Refining a nanobody against a YkgJ family cysteine cluster protein

A lysine on one of the target's helices stood out at this site, meeting the starting nanobody through a salt bridge, backbone hydrogen bonds and side-chain packing. Nearby lay a hydrophobic helical surface and polar loops. The target was a YkgJ family cysteine cluster protein from the TACK group of archaea. All structures and binding effects here were computed, and experiments might show something different.

Target sequence: MTSLNVILPDSGFRCRQCGVCCKSSPPDISFREQEKIEAKGFAGFLEDPNDFSNRAIRRKRDGSCVFFTEENTCQIHDVKPSICRLEPFVIKDIDFKGNRILLALNSLAVKNCKGLCRGKMDASEDITRAAQTIVEDSMEIIAAKMGLPVGDRRVVSLTRKLLCL

Starting nanobody: QVQLQESGGGLVQPGGSLRLSCAASGRIDGGYLASWFRQAPGKEREFVATALWSGDDTFYADSVQGRFTVSRDNAKNTVYLQMNSLKPEDTAVYYCAILGTGPGRGYLDYWGQGTQVTVSS

Residues are numbered sequentially along each chain, without an antibody numbering scheme. The nanobody's CDR3 surrounded the lysine, target K145, and reached the loops near target S30 and S53. Its CDR2 lay against the stretch from target R154 to L162. Each mutant carried one change to the best design so far.

The F59Y mutant's predicted grip on the target was tighter than that of the starting design. In CDR2, the phenylalanine had rested against target R154, S157 and L158. Tyrosine kept those contacts and added a hydrogen bond to S157. Its hydroxyl may have helped by giving the serine a polar partner without disturbing the ring's fit. The change was kept.

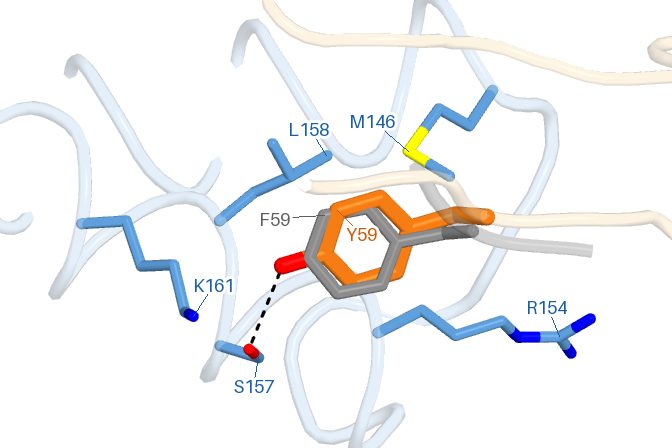
F59Y near target R154, S157 and L158, with the old side chain in gray, the new one in orange and target residues in blue. Throughout, dashed lines are the polar contacts of just the one model drawn; only those that persist from model to model count as bonds in the text.

The L108F mutant probably bound as strongly as the best design so far, according to the prediction. The CDR3 leucine had touched target S53 and N54, whereas phenylalanine leaned on target F52. One patch of loop packing seemed to be worth about as much as the other, and leucine stayed.

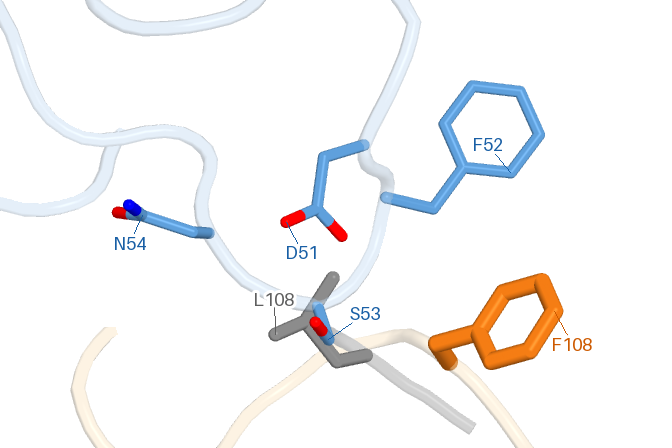
L108F beside target D51, F52, S53 and N54.

Modelled binding by the D57S mutant resembled that of the best design so far. The CDR2 aspartate had formed a salt bridge with target K161, which the small, uncharged serine hardly reached. This suggested that the bridge contributed little, as often happens when water competes for both charges. The change was not adopted.

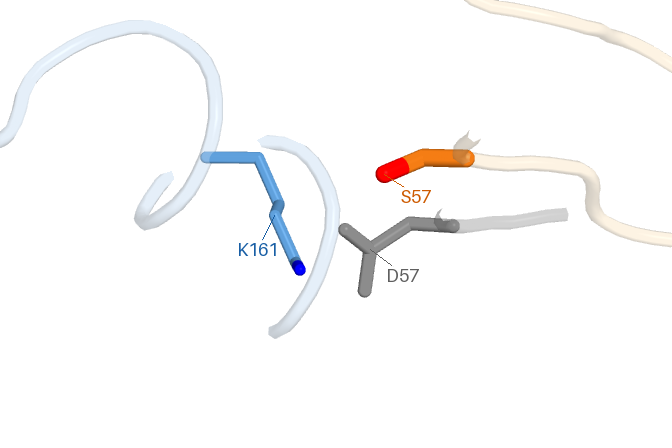
D57S beside target K161.

Next came L33M, and the computed verdict was neutral. Both side chains at this CDR1 position lay against target L158, so one hydrophobic residue apparently stood in for the other. Nanobody F37 also picked up a contact with target M146, to no clear benefit. Leucine was retained.

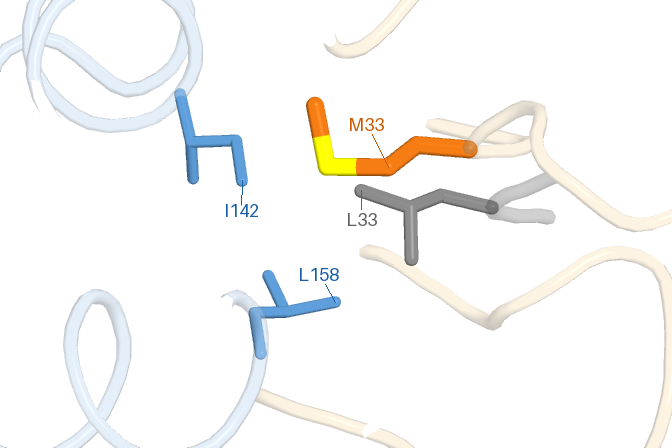
L33M with target I142 and L158.

The L108R mutant had a tighter predicted hold on the target than the best design so far. Where leucine had simply rested on target S53 and N54, arginine formed a salt bridge with target D51, and its backbone hydrogen-bonded to that of S53. A long, positive side chain likely suited this polar loop and its aspartate better than leucine or phenylalanine had. The change was carried forward with F59Y.

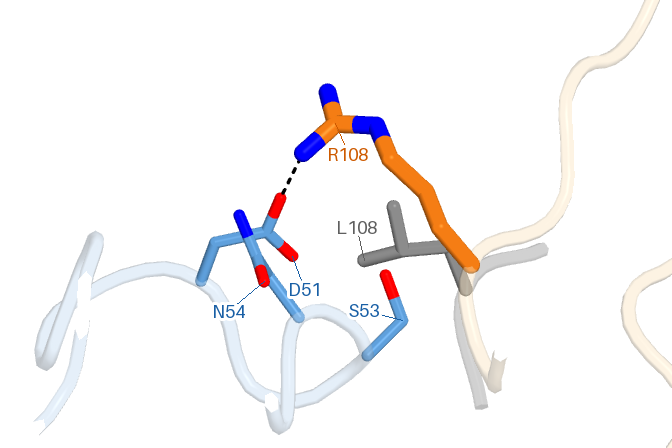
L108R with target D51, S53 and N54.

The R108S mutant was predicted to bind less strongly. Serine made hydrogen bonds to target D28 and to the backbone of target S53 and R55, but gave up the salt bridge with D51. Nanobody P103 also left target I83, and nanobody Y107 lost its backbone hydrogen bond to target K145. The new bonds apparently did not repay these losses, so arginine remained.

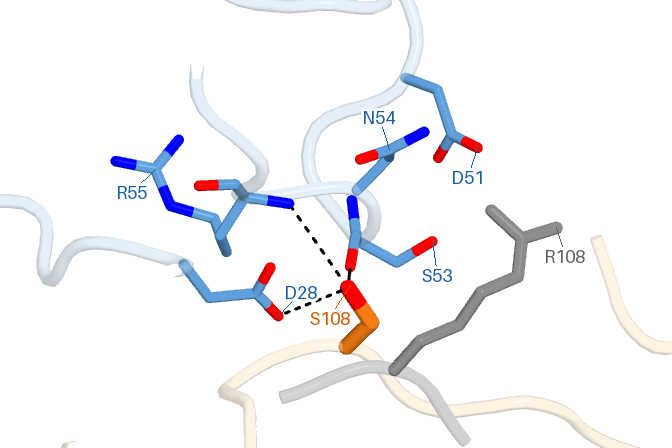
R108S among target D28, D51, S53, N54 and R55.

Computed binding by the D109E mutant trailed far behind that of the best design so far. The CDR3 aspartate had both packed against target K145 and paired with its charge, while glutamate kept only the salt bridge. Nanobody R108 gained a bridge to target D28, but nanobody P103, R105 and Y107 lost contacts with target D137, L162 and D28, respectively. The extra methylene may have forced the loop to readjust, a hazard even when charge is conserved. The change was dropped.

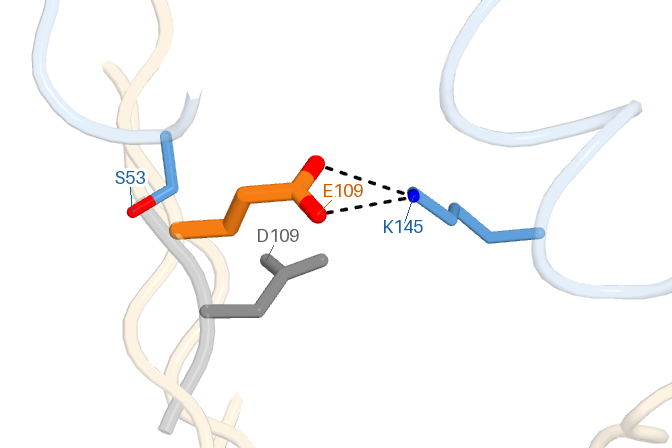
D109E with target S53 and K145.

For L99P, the predicted verdict was neutral. Leucine at the base of CDR3 had pressed against target K145, which proline only grazed. Nanobody Y107 lost its backbone hydrogen bond to that lysine, and nanobody D109 lost its packing there but kept the salt bridge. Target L162 traded a contact with nanobody R105 for one with L33. These particular interactions seemed dispensable, but with nothing gained, leucine stayed.

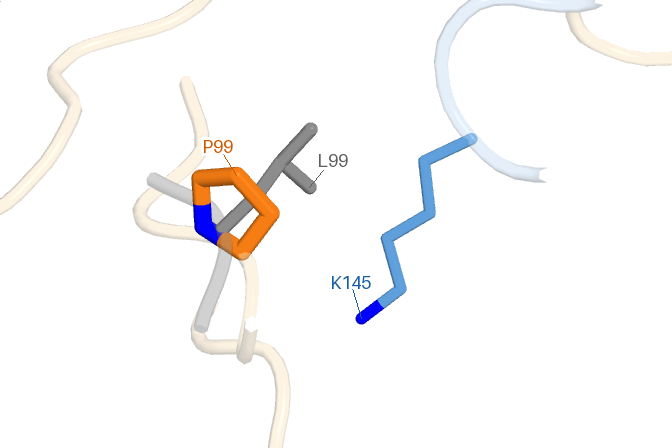
L99P beside target K145.

The Y59V mutant's modelled grip was no tighter or looser than before. Valine still touched target R154 and L158 but lost both the packing and the hydrogen bond at S157. Meanwhile, framework residues F37 and F47 gained contacts with target M146 and L148, and framework D62 formed a salt bridge with target R153. These may have offset the loss, and in any case the hydrogen bond was not essential. Tyrosine was retained.

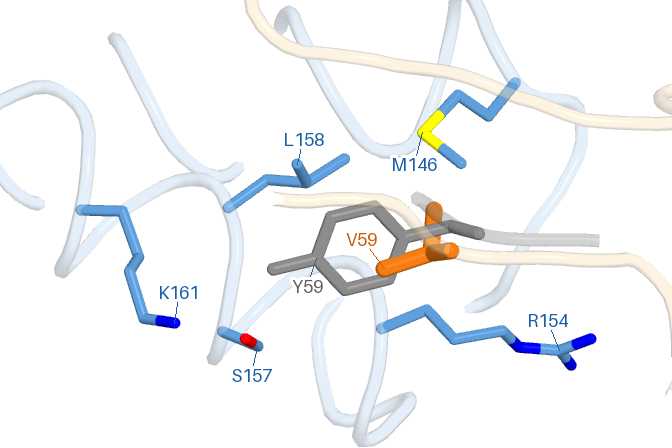
Y59V near target R154, S157 and L158.

The Y107N mutant was expected to bind less strongly than the best design so far. This CDR3 tyrosine had spanned target D28, I29, S30, R55 and I141, with its backbone bonded to target K145. Asparagine merely brushed target D28 and S53, and nanobody P103 came away from target I83, I134 and D137. The large ring probably filled the space between the target's loops and helix while steadying the rest of CDR3. The change was discarded.

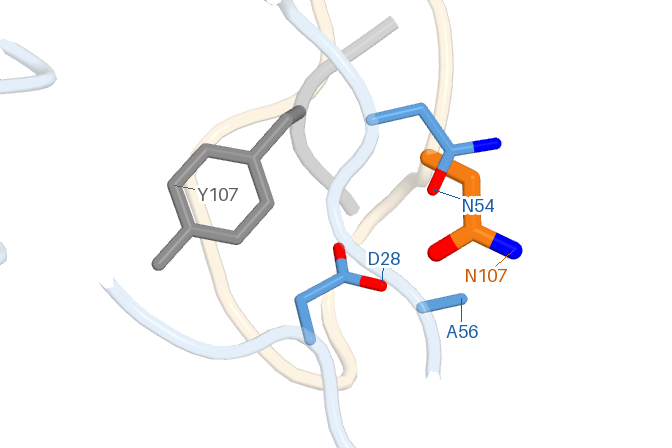
Y107N near target D28, N54 and A56, with the old nanobody laid onto the new pose.

Predicted binding by the D57W mutant fell short of that of the best design so far. Tryptophan replaced the salt bridge to target K161 with packing across target R154, L158 and K161. Neighbouring nanobody Y59 lost its hold on target S157 and L158 and met target M146 and L148 instead. Since serine had shed the same bridge harmlessly, crowding by the bulky ring was the likelier cause. Aspartate stayed.

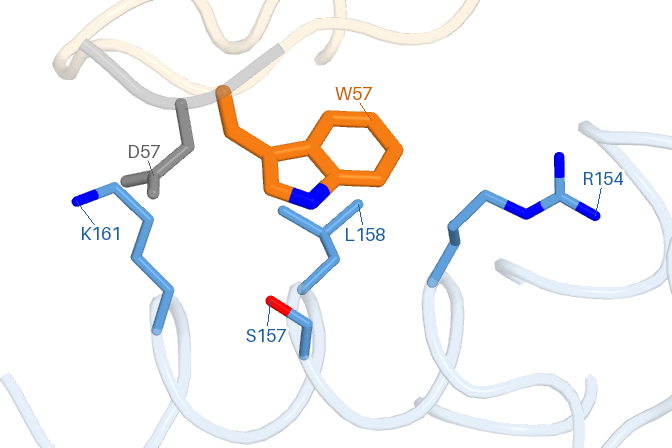
D57W with target R154, S157, L158 and K161.

The computed verdict on D109T was a large loss. Threonine, uncharged and branched, could not form aspartate's salt bridge and made only glancing contact with target K145 and D28. The nanobody shifted on the target, and its P103 parted from target I83 and I134. Together with D109E, this suggested that the position needed both a negative charge and a short reach. Aspartate was kept.

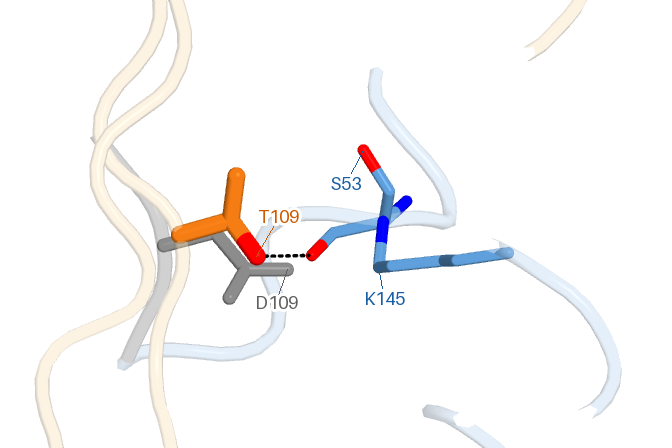
D109T near target S53 and K145, with the old nanobody laid onto the new pose.

The R105K mutant gripped the target more tightly in the prediction. The CDR3 arginine had lain against target L162, whereas lysine hydrogen-bonded to that residue's backbone. Nanobody P103 lost its contact with target I83. Lysine's compact amino group may have fitted the backbone better, although arginine had made such a bond in the starting design, so the contacts explained the gain only in part. The change joined F59Y and L108R.

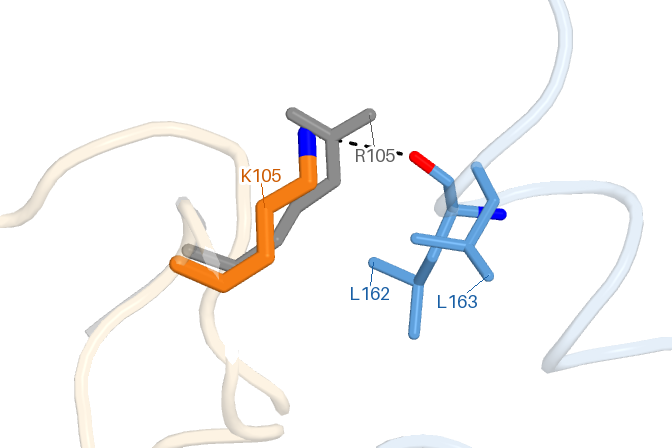
R105K beside target L162 and L163.

The L99K mutant was predicted to bind far less strongly. Like leucine, the new lysine lay against target K145, but it brought a positive charge next to another. Nanobody F37 and L52 lost contacts with target K145 and L158, respectively, while nanobody R108 gained one with target N54. Because uncharged proline had been tolerated here, repulsion was a more plausible cause than the absence of leucine. The change was rejected.

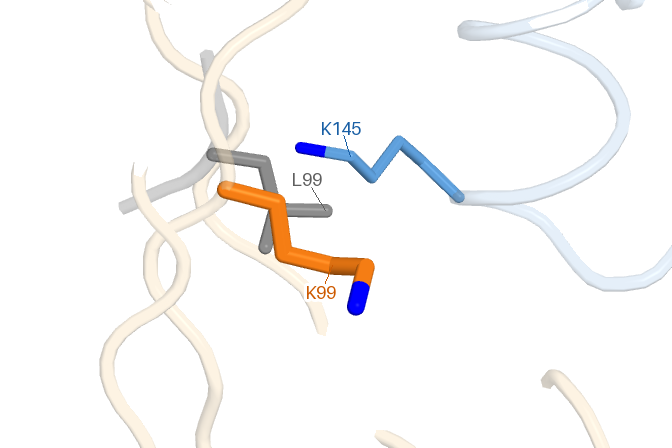
L99K beside target K145.

Modelled binding by the G102Y mutant lagged far behind that of the best design so far. The CDR3 glycine had scarcely touched target I141. Tyrosine reached target I134, but the nanobody moved, its K105 losing the bond to target L162 and its Y107 leaving target D28 and I29. The loop probably relied on glycine's small size or backbone freedom, and glycine stayed.

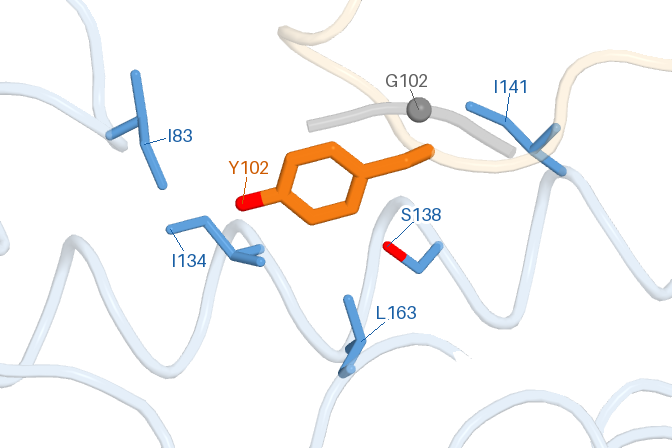
G102Y among target I83, I134, S138, I141 and L163.

For G31F, the predicted verdict was a large loss. Phenylalanine in CDR1 settled against target L162, which glycine had only skimmed, and nanobody F47 and K105 gained packing on target L148 and L162. However, nanobody F37, T101 and P103 lost contacts with target K145, I142 and I134, respectively. The added bulk may have unseated more valuable interactions, though the contacts alone did not account for so large a drop. The change was not kept.

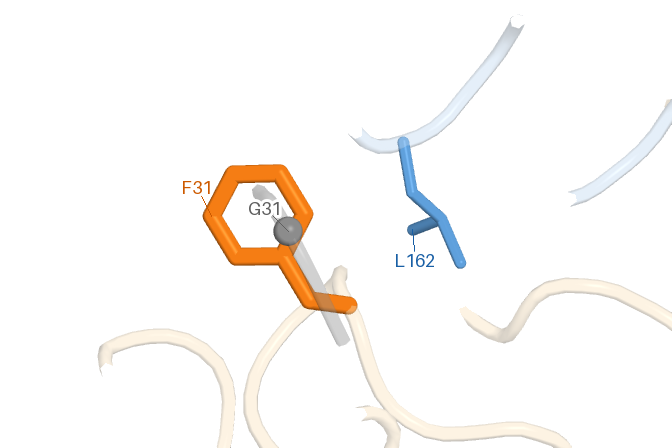
G31F beside target L162.

The best design overall combined F59Y, R105K and L108R. Its predicted binding was far better than that of the starting nanobody, and its interface was modelled with confidence.

Final nanobody: QVQLQESGGGLVQPGGSLRLSCAASGRIDGGYLASWFRQAPGKEREFVATALWSGDDTYYADSVQGRFTVSRDNAKNTVYLQMNSLKPEDTAVYYCAILGTGPGKGYRDYWGQGTQVTVSS

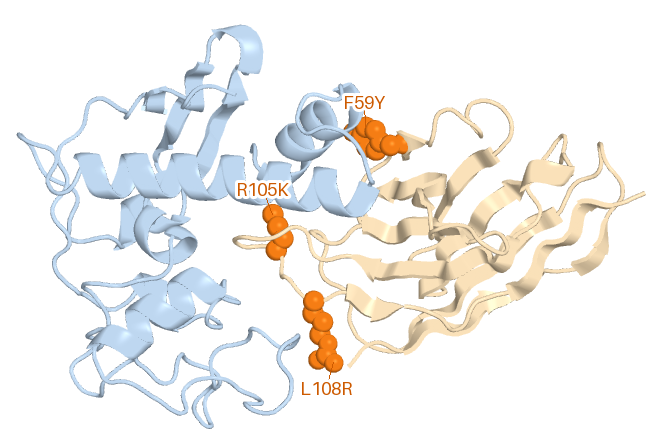
The whole final complex, with the target in pale blue, the nanobody in pale orange and the side chains from F59Y, R105K and L108R as orange spheres.

Against this target, the predictions favored a CDR3 built around target K145, with a short, negative aspartate at nanobody position 109 and an uncharged residue at 99. In the same loop, they favored a large tyrosine ring at 107 between the target's loops and I141, arginine at 108 to pair with target D51, and lysine at 105 to meet the backbone of target L162. Along the helix bearing target L158, there was more latitude: tyrosine or valine served at nanobody position 59, leucine or methionine at 33, and aspartate or serine at 57.

The predictions argued most strongly against lengthening or neutralizing nanobody D109, placing a positive charge at 99, and putting aromatic rings in place of the glycines at 31 and 102. They also disfavored small polar residues at 107 and 108, and a bulky tryptophan at 57.